Side-chain chemistry at the interface of a minibinder and a DUF1579 protein

The site on this target, a DUF1579 domain-containing protein from Pseudomonadota, posed a problem of mixed chemistry. Its strands and loops placed aromatic residues among acidic and basic ones, so a binder had to cover nonpolar surface without stranding polar groups. All structures and binding effects described here were model predictions, and experiments might show otherwise.

The target sequence was: MKLLGFLEGRWSGTAPDGSIFYEAYDRPDAFTLRSRRYKDARFAEETDGSVVSLKNGQITSTWGKYVWRATGVSDGFASFEPVNAPSAFAWRRIDADTVEVTQKWTDEKGLVQSYALELRRVR

The starting design, a helical minibinder of 94 residues, was: MAASSSASSAERRRRRRIQERVRRIMREEMEEFRRENPDDLSDEELLEEFQRRFERQVRKRLPEEDAASALALAAFIMFFSGGPRAYLRALRNQ

Structure prediction before any mutation:
Amino acid sequence: MKLLGFLEGRWSGTAPDGSIFYEAYDRPDAFTLRSRRYKDARFAEETDGSVVSLKNGQITSTWGKYVWRATGVSDGFASFEPVNAPSAFAWRRIDADTVEVTQKWTDEKGLVQSYALELRRVR
Amino acid sequence: MAASSSASSAERRRRRRIQERVRRIMREEMEEFRRENPDDLSDEELLEEFQRRFERQVRKRLPEEDAASALALAAFIMFFSGGPRAYLRALRNQ
């Protein structure tokens, strides 16, 4: 879980539909990375988010009914395959203030699709 | 070459149309939740129920050739837009 420390802090980005979002990551304990989402840049309490957990040597991400299992974790990188979610996703640190989030899925024609957005750190 | 530019533009337009339909479905499902008086559900139950309903509506209402892309984009939009919990909290404060 220490390898995910590059995600800690406050972030903003542009969602696939063009809307602006804000989220913060923290670590409530040594086995958990928690995200919380916010309405605006004031980061006032509007939280619903995902939980990344380490249990029995396995790292999973959970958001509502969707679950992912980690397939790779290294310094500045974490990738997840879906258990029951519609796409895979990954985080990649670009620099101290920028993380790329990608998703990948196979469309109905069998073609691999991907989409990427950037999280920009907010002070 | 104009042909290359047209192909890139066509794919961009297709993704925008899918995103627009996803936003409409999301808005309609949130209004339906509001009418159903969801106070008896925990926050986890509410999110899970919304995710189930949203998947069902995407599969029902979008063309089959767009379904996988719509589900993937919808999950990403829903994850980054605050989800139904934030929306329902705004409704409760009215």
């Amino acid at each position: 879980m220490k390898l995910l420390g590059f995600l800690e802090g406050r972030w903003s980005g542009t969602a696939p539909d063009g809307s602006i979002f804000y989220e913060a990551y923290d670590r409530p304990d040594a086995f958990t990375l928690r995200s919380r989402r916010y309405k605006d840049a004031r980061f006032a309490e509007e939280t619903d988010g995902s939980v990344v957990s380490l249990k029995n040597g396995q790292i999973t991400s959970t958001w509502g009914k969707y679950v992912w299992r980690a397939t790779g974790v290294s310094d500045g990188f974490a990738s997840f395959e879906p258990v029951n979610a519609p796409s895979a996703f990954a985080w990649r640190r670009i620099d101290a203030d920028t993380v790329e989030v990608t998703q990948k899925w196979t469309d109905e024609k069998g073609l691999v699709q991907s989409y990427a957005l950037e999280l920009r750190r907010v002070r | 070459m104009a042909a290359s530019s047209s192909a890139s533009s066509a794919e961009r337009r297709r993704r925008r149309r899918i995103q627009e339909r996803v936003r409409r479905i999301m808005r309609e499902e949130m209004e339906e939740f509001r009418r159903e008086n969801p106070d008896d559900l925990s926050d986890e139950e509410l999110l899970e129920e919304f995710q189930r309903r949203f998947e069902r509506q995407v599969r029902k209402r979008l063309p089959e050739e767009d379904a996988a892309s719509a589900l993937a984009l919808a999950a990403f939009i829903m994850f980054f837009s605050g989800g139904p919990r934030a929306y329902l909290r705004a409704l409760r404060n009215q």

Mutations were always made in the binder and judged against the working design, the best obtained up to that point.

The first design combined E65V, F80W and R85K. F80 had rested against the target's F21, E23, V101 and L117, while E65 and R85 grazed its E108 and D48, respectively. The set was predicted to hurt binding severely, and no reliable pose emerged. Tryptophan may have been too large for its site, but its effect could not be separated from the others.

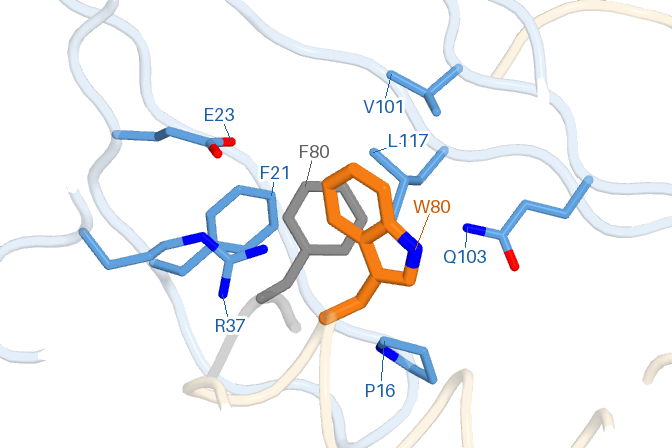
F80W near the target's F21, E23, V101 and L117, with the old side chain gray, the new one orange and target residues blue. Each close-up shows one of several predicted models, with close polar atoms joined by dashes; the text goes by what most predictions agree on, which may be fewer bonds.

R85Q, made alone, removed a positive charge at the fringe of the target's D48. The computed verdict was strongly destabilizing, again without a credible pose. So faint an original contact did not explain the loss.

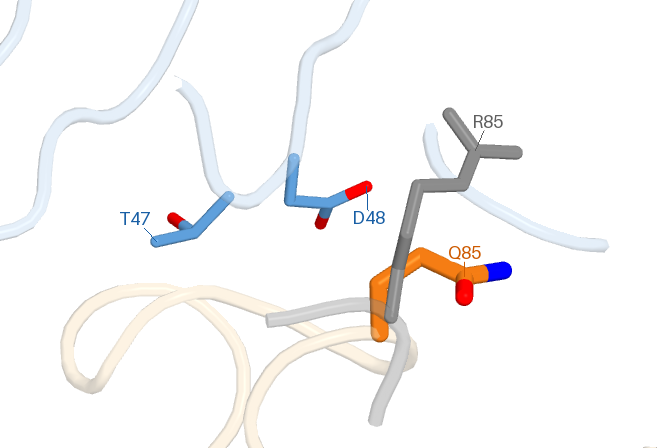
R85Q beside the target's T47 and D48.

R23F, A68G and A72L altered residues lying against the target's D17, E108 and W105, respectively; the backbone of A72 also hydrogen-bonded to its Q103. Together they made predicted binding much weaker and left the pose uncertain. Glycine may have loosened the helix, or leucine crowded the interface.

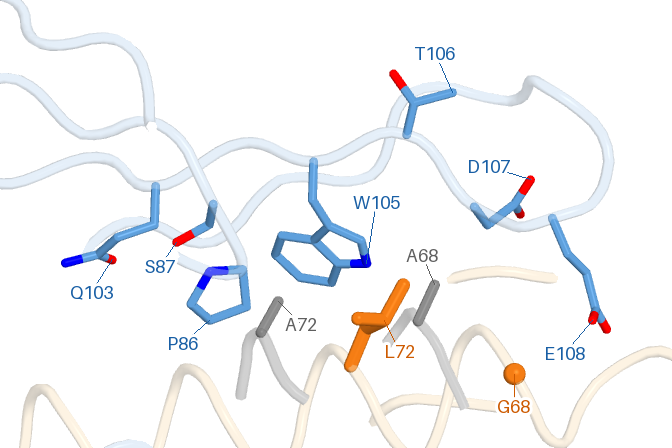
A72L and A68G near the target's Q103, W105 and E108.

Q51V, F79K and F80Y came next. Q51 had hydrogen-bonded to the backbone of the target's W63 and K65, F79 had packed against its S50 and W63, and F80 against F21 and its neighbours. Relative to the starting design, the modelled association weakened. Valine could not keep those hydrogen bonds, lysine brought positive charge near the target's R37, and tyrosine lost contact with its E23 and V101. Any of these could have contributed.

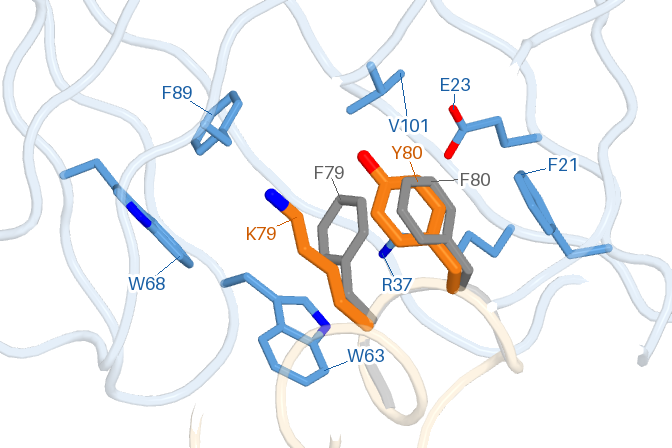
F80Y and F79K among the target's F21, E23, R37 and W63.

A68T replaced an alanine touching the target's E108, while F80H put a smaller, polar ring in place of the phenylalanine beside its E23. The pair was predicted to help binding and entered the working design. T68 packed against the target's W105 and hydrogen-bonded to its E108; H80 kept contact with the target's F21 and L117 and hydrogen-bonded to its E23. Each plausibly supplied a partner for a carboxylate while preserving packing, although neither was tested alone.

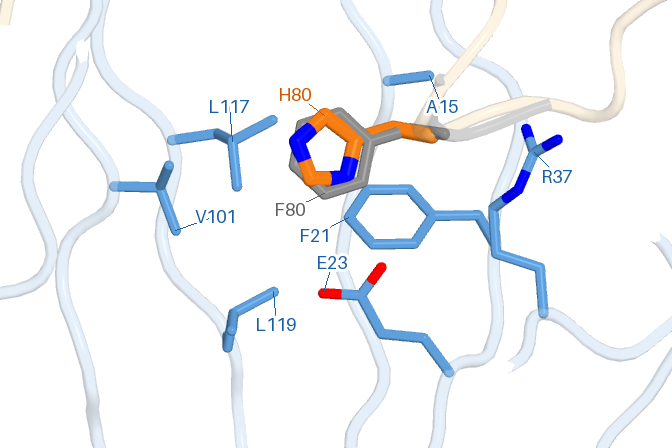
F80H with the target's F21, E23 and L117.

L47R put a charge where leucine had covered the target's W63 and G64. In the model it proved highly destabilizing. Arginine formed a salt bridge with the target's D48 but left W63, suggesting that an exposed ion pair was a poor exchange for nonpolar cover of the tryptophan.

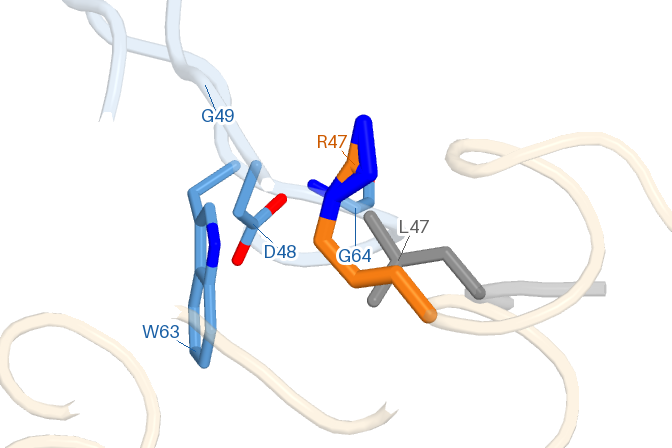
L47R near the target's D48, W63 and G64.

L71F enlarged a residue packed against the target's P86. It made expected binding far weaker. The ring scarcely reached the proline, and the binder's Q51 lost its hydrogen bonds to the target backbone, so the bulkier side chain may have unsettled the neighbouring helix.

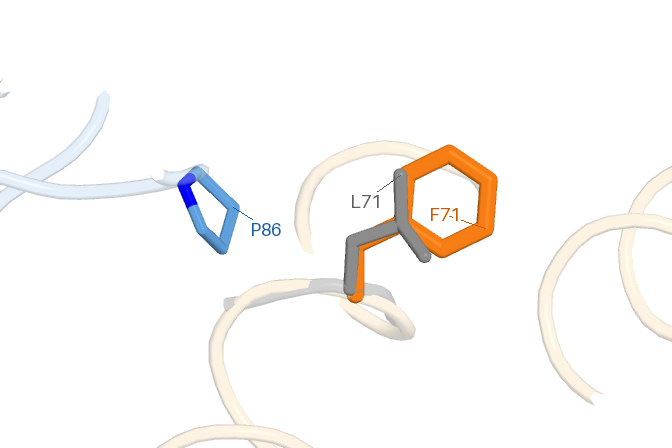
L71F beside the target's P86.

R14A removed an arginine that formed a salt bridge with the target's D107 but also lay near its K109. The predicted association was essentially unaltered, and R14 was retained. Alanine made no lasting contact; perhaps the lost attraction and the relieved repulsion had cancelled.

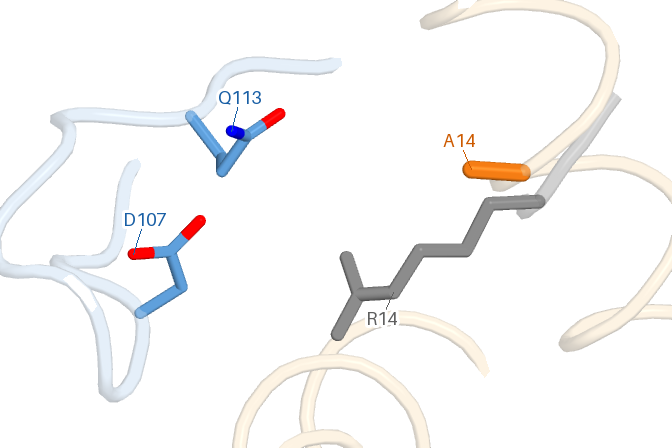
R14A near the target's D107 and Q113.

Q19M replaced a glutamine that now only brushed the target's P16. It helped predicted binding and was carried forward. Methionine packed against the proline, and the binder's I77 gained contact with the target's D17. A flexible nonpolar chain probably suited the proline ring better than an amide did.

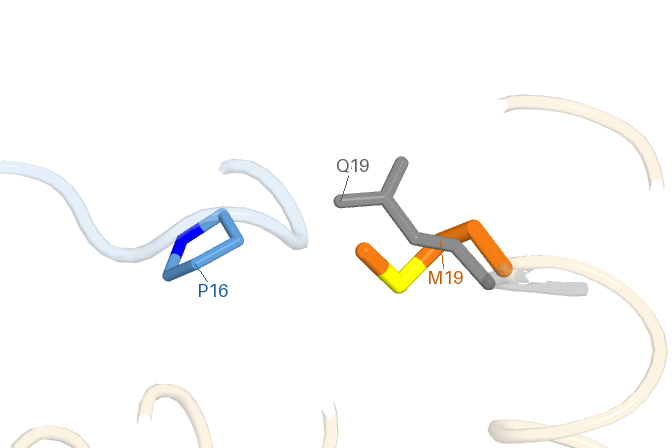
Q19M beside the target's P16.

A7L, E48M and F76I were introduced together. A7 had no persistent contact, E48 lay on the target's G64 and K65, and F76 spanned its P16, V101, Q103, Y115 and L117. The combination was computed to be stabilizing, and all three joined the working design. L7 stayed clear of the target, M48 kept the glutamate's contacts, and I76 retained only the target's P16, Q103 and Y115. A less polar residue at 48 or an easier fit at 76 may have helped, but the contacts did not settle the cause.

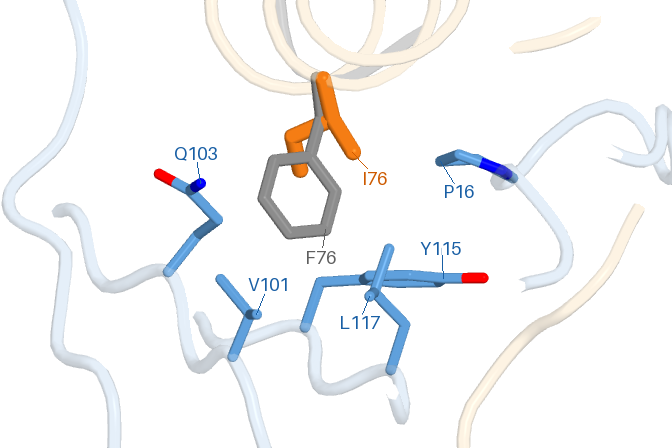
F76I among the target's P16, V101, Q103, Y115 and L117.

M19N and L73V shortened side chains that packed against the target's P16 and D17, and its W105, respectively. They made modelled binding weaker. Neither replacement kept a stable contact, which suggested that nonpolar reach mattered at one or both positions.

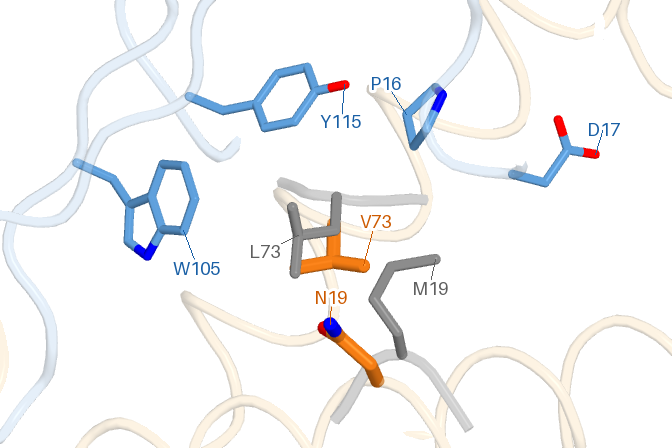
M19N and L73V near the target's P16, D17 and W105.

E64R, F79K and P84R were then combined. E64 had skimmed the target's E108, F79 had packed against its R37, S50 and W63, and P84 had no regular partner. Relative to the working design, they weakened the predicted association. R64 remained peripheral, and R84 gained a salt bridge with the target's D48 and packing on its W63. However, K79 no longer packed against the target's R37 or S50, and the binder's L47 left W63, losses that may have outweighed the gains.

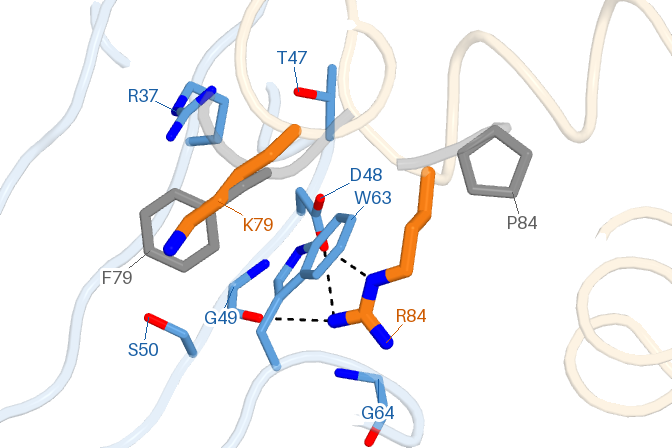
F79K and P84R around the target's R37, D48, S50 and W63.

R85Q was revisited in the current working design, where the arginine had no consistent target contact. This time it was predicted to leave binding about the same, and it was not kept. Glutamine packed against the target's D48. The contrast with the earlier result suggested that the mutations adopted since had made the interface more tolerant here.

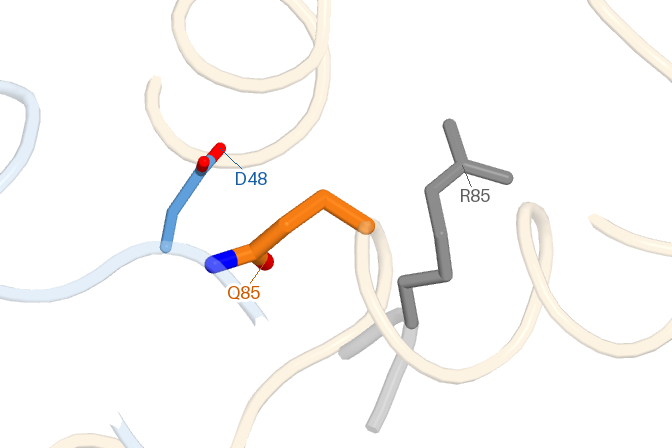
R85Q beside the target's D48.

M1S changed the amino-terminal residue, which had no settled contact with the target. The computed effect was neutral, and methionine stayed. Serine touched the target's Y115, but a contact from a presumably mobile terminus probably contributed little.

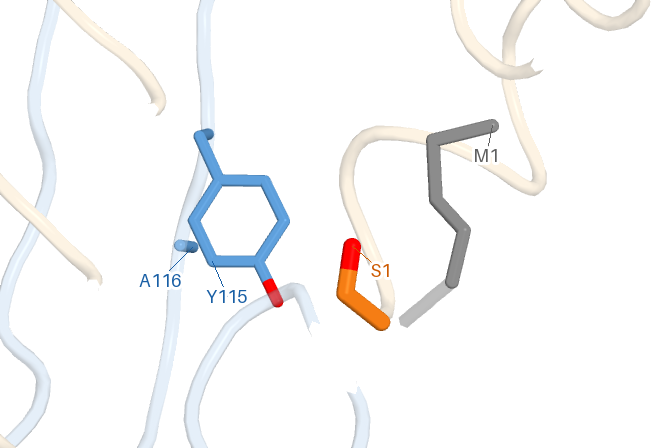
M1S near the target's Y115 and A116, with the old binder laid onto the new pose.

E65Y replaced a glutamate lying against the target's K109. It made predicted binding much weaker. Tyrosine found no steady partner, the pose shifted, and the binder's R14 lost its salt bridge with the target's D107. The negative charge beside the lysine may have helped to position the binder.

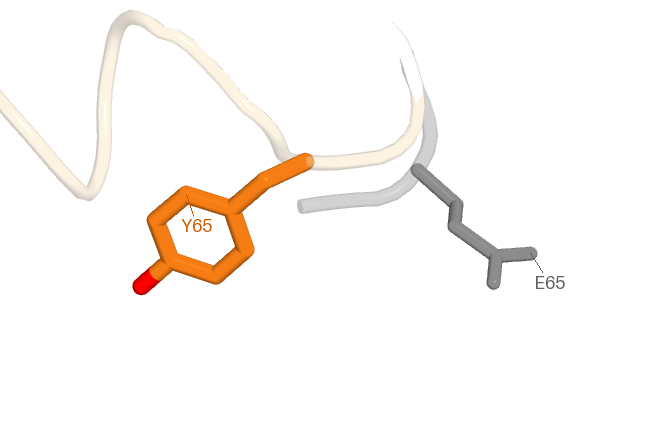
E65Y with the old binder laid onto the new pose and no target residue close enough to draw.

F79K and P84R were also tested without E64R, again replacing the ring against the target's R37, S50 and W63 and a proline that made no stable contact. The modelled association weakened as before. R84 again paired with the target's D48, while K79 lost packing and the binder's L47 left the target's W63. E64R was therefore unnecessary for the decline, though the remaining mutations could not be separated.

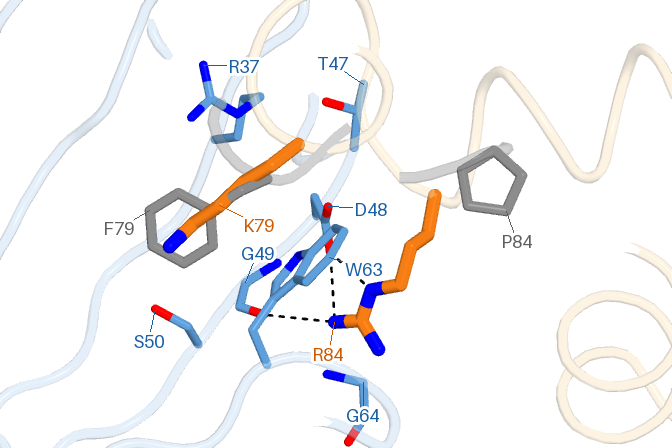
F79K and P84R near the target's R37, D48 and W63.

A75F, H80Y and P84R replaced an alanine just reaching the target's W63, Y66 and P86, the histidine bonded to its E23, and the same unengaged proline. They were predicted to hurt binding. F75 packed extensively and R84 bridged to the target's D48, but Y80 lacked the hydrogen bond to its E23 and the pose moved. The added bulk may have displaced the binder.

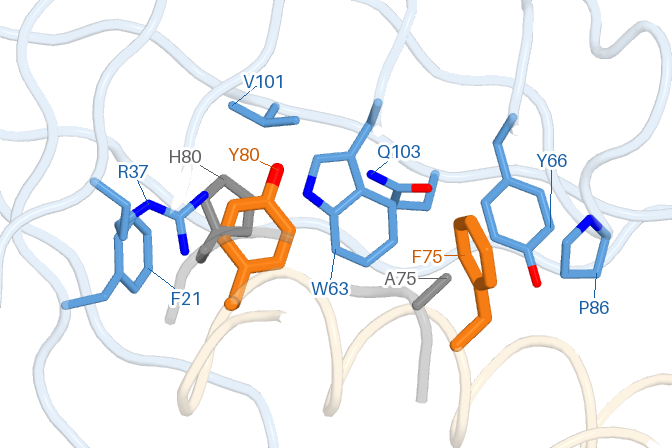
H80Y and A75F among the target's F21, R37, W63, Y66 and P86.

The best design overall carried A7L, Q19M, E48M, A68T, F76I and F80H. It was predicted to bind far better than the starting design, with a confidently modelled interface.

Its sequence was: MAASSSLSSAERRRRRRIMERVRRIMREEMEEFRRENPDDLSDEELLMEFQRRFERQVRKRLPEEDATSALALAAIIMFHSGGPRAYLRALRNQ

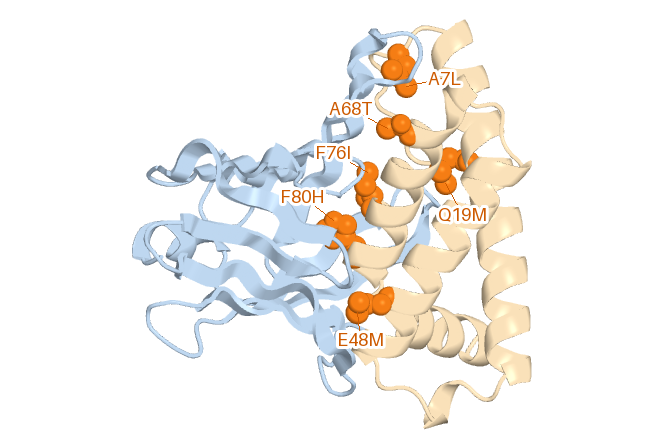
The final complex, with the target pale blue, the binder pale orange and side chains that differ from the start as orange spheres.

Taken together, the predictions favored nonpolar side chains of moderate size over the target's rings: binder M19 on P16, L47 on W63, L71 on P86 and, less certainly, L73 on W105. The best design also placed M48, I76 and the aromatic F79 against the target, although none was assessed alone. Polar residues were favored where they met a suitable partner, with binder T68 at the target's E108 and H80 at its E23 supported as a pair, and the acidic E65 beside its K109. Binder Q51 retained its hydrogen bonds to the target backbone, while R15, E55 and S69 made polar contacts that were never tested by mutation.

The predictions argued against arginine at binder position 47 and aromatic rings at 65 or 71. More tentatively, they disfavored lysine at 79, arginine at 84, larger rings at 80 and the joint shortening of 19 and 73. No new salt bridge to the target's D48 accompanied an improvement, so the modelled interface appeared to reward close fit on the target's tryptophans and prolines more than added charge at its edge.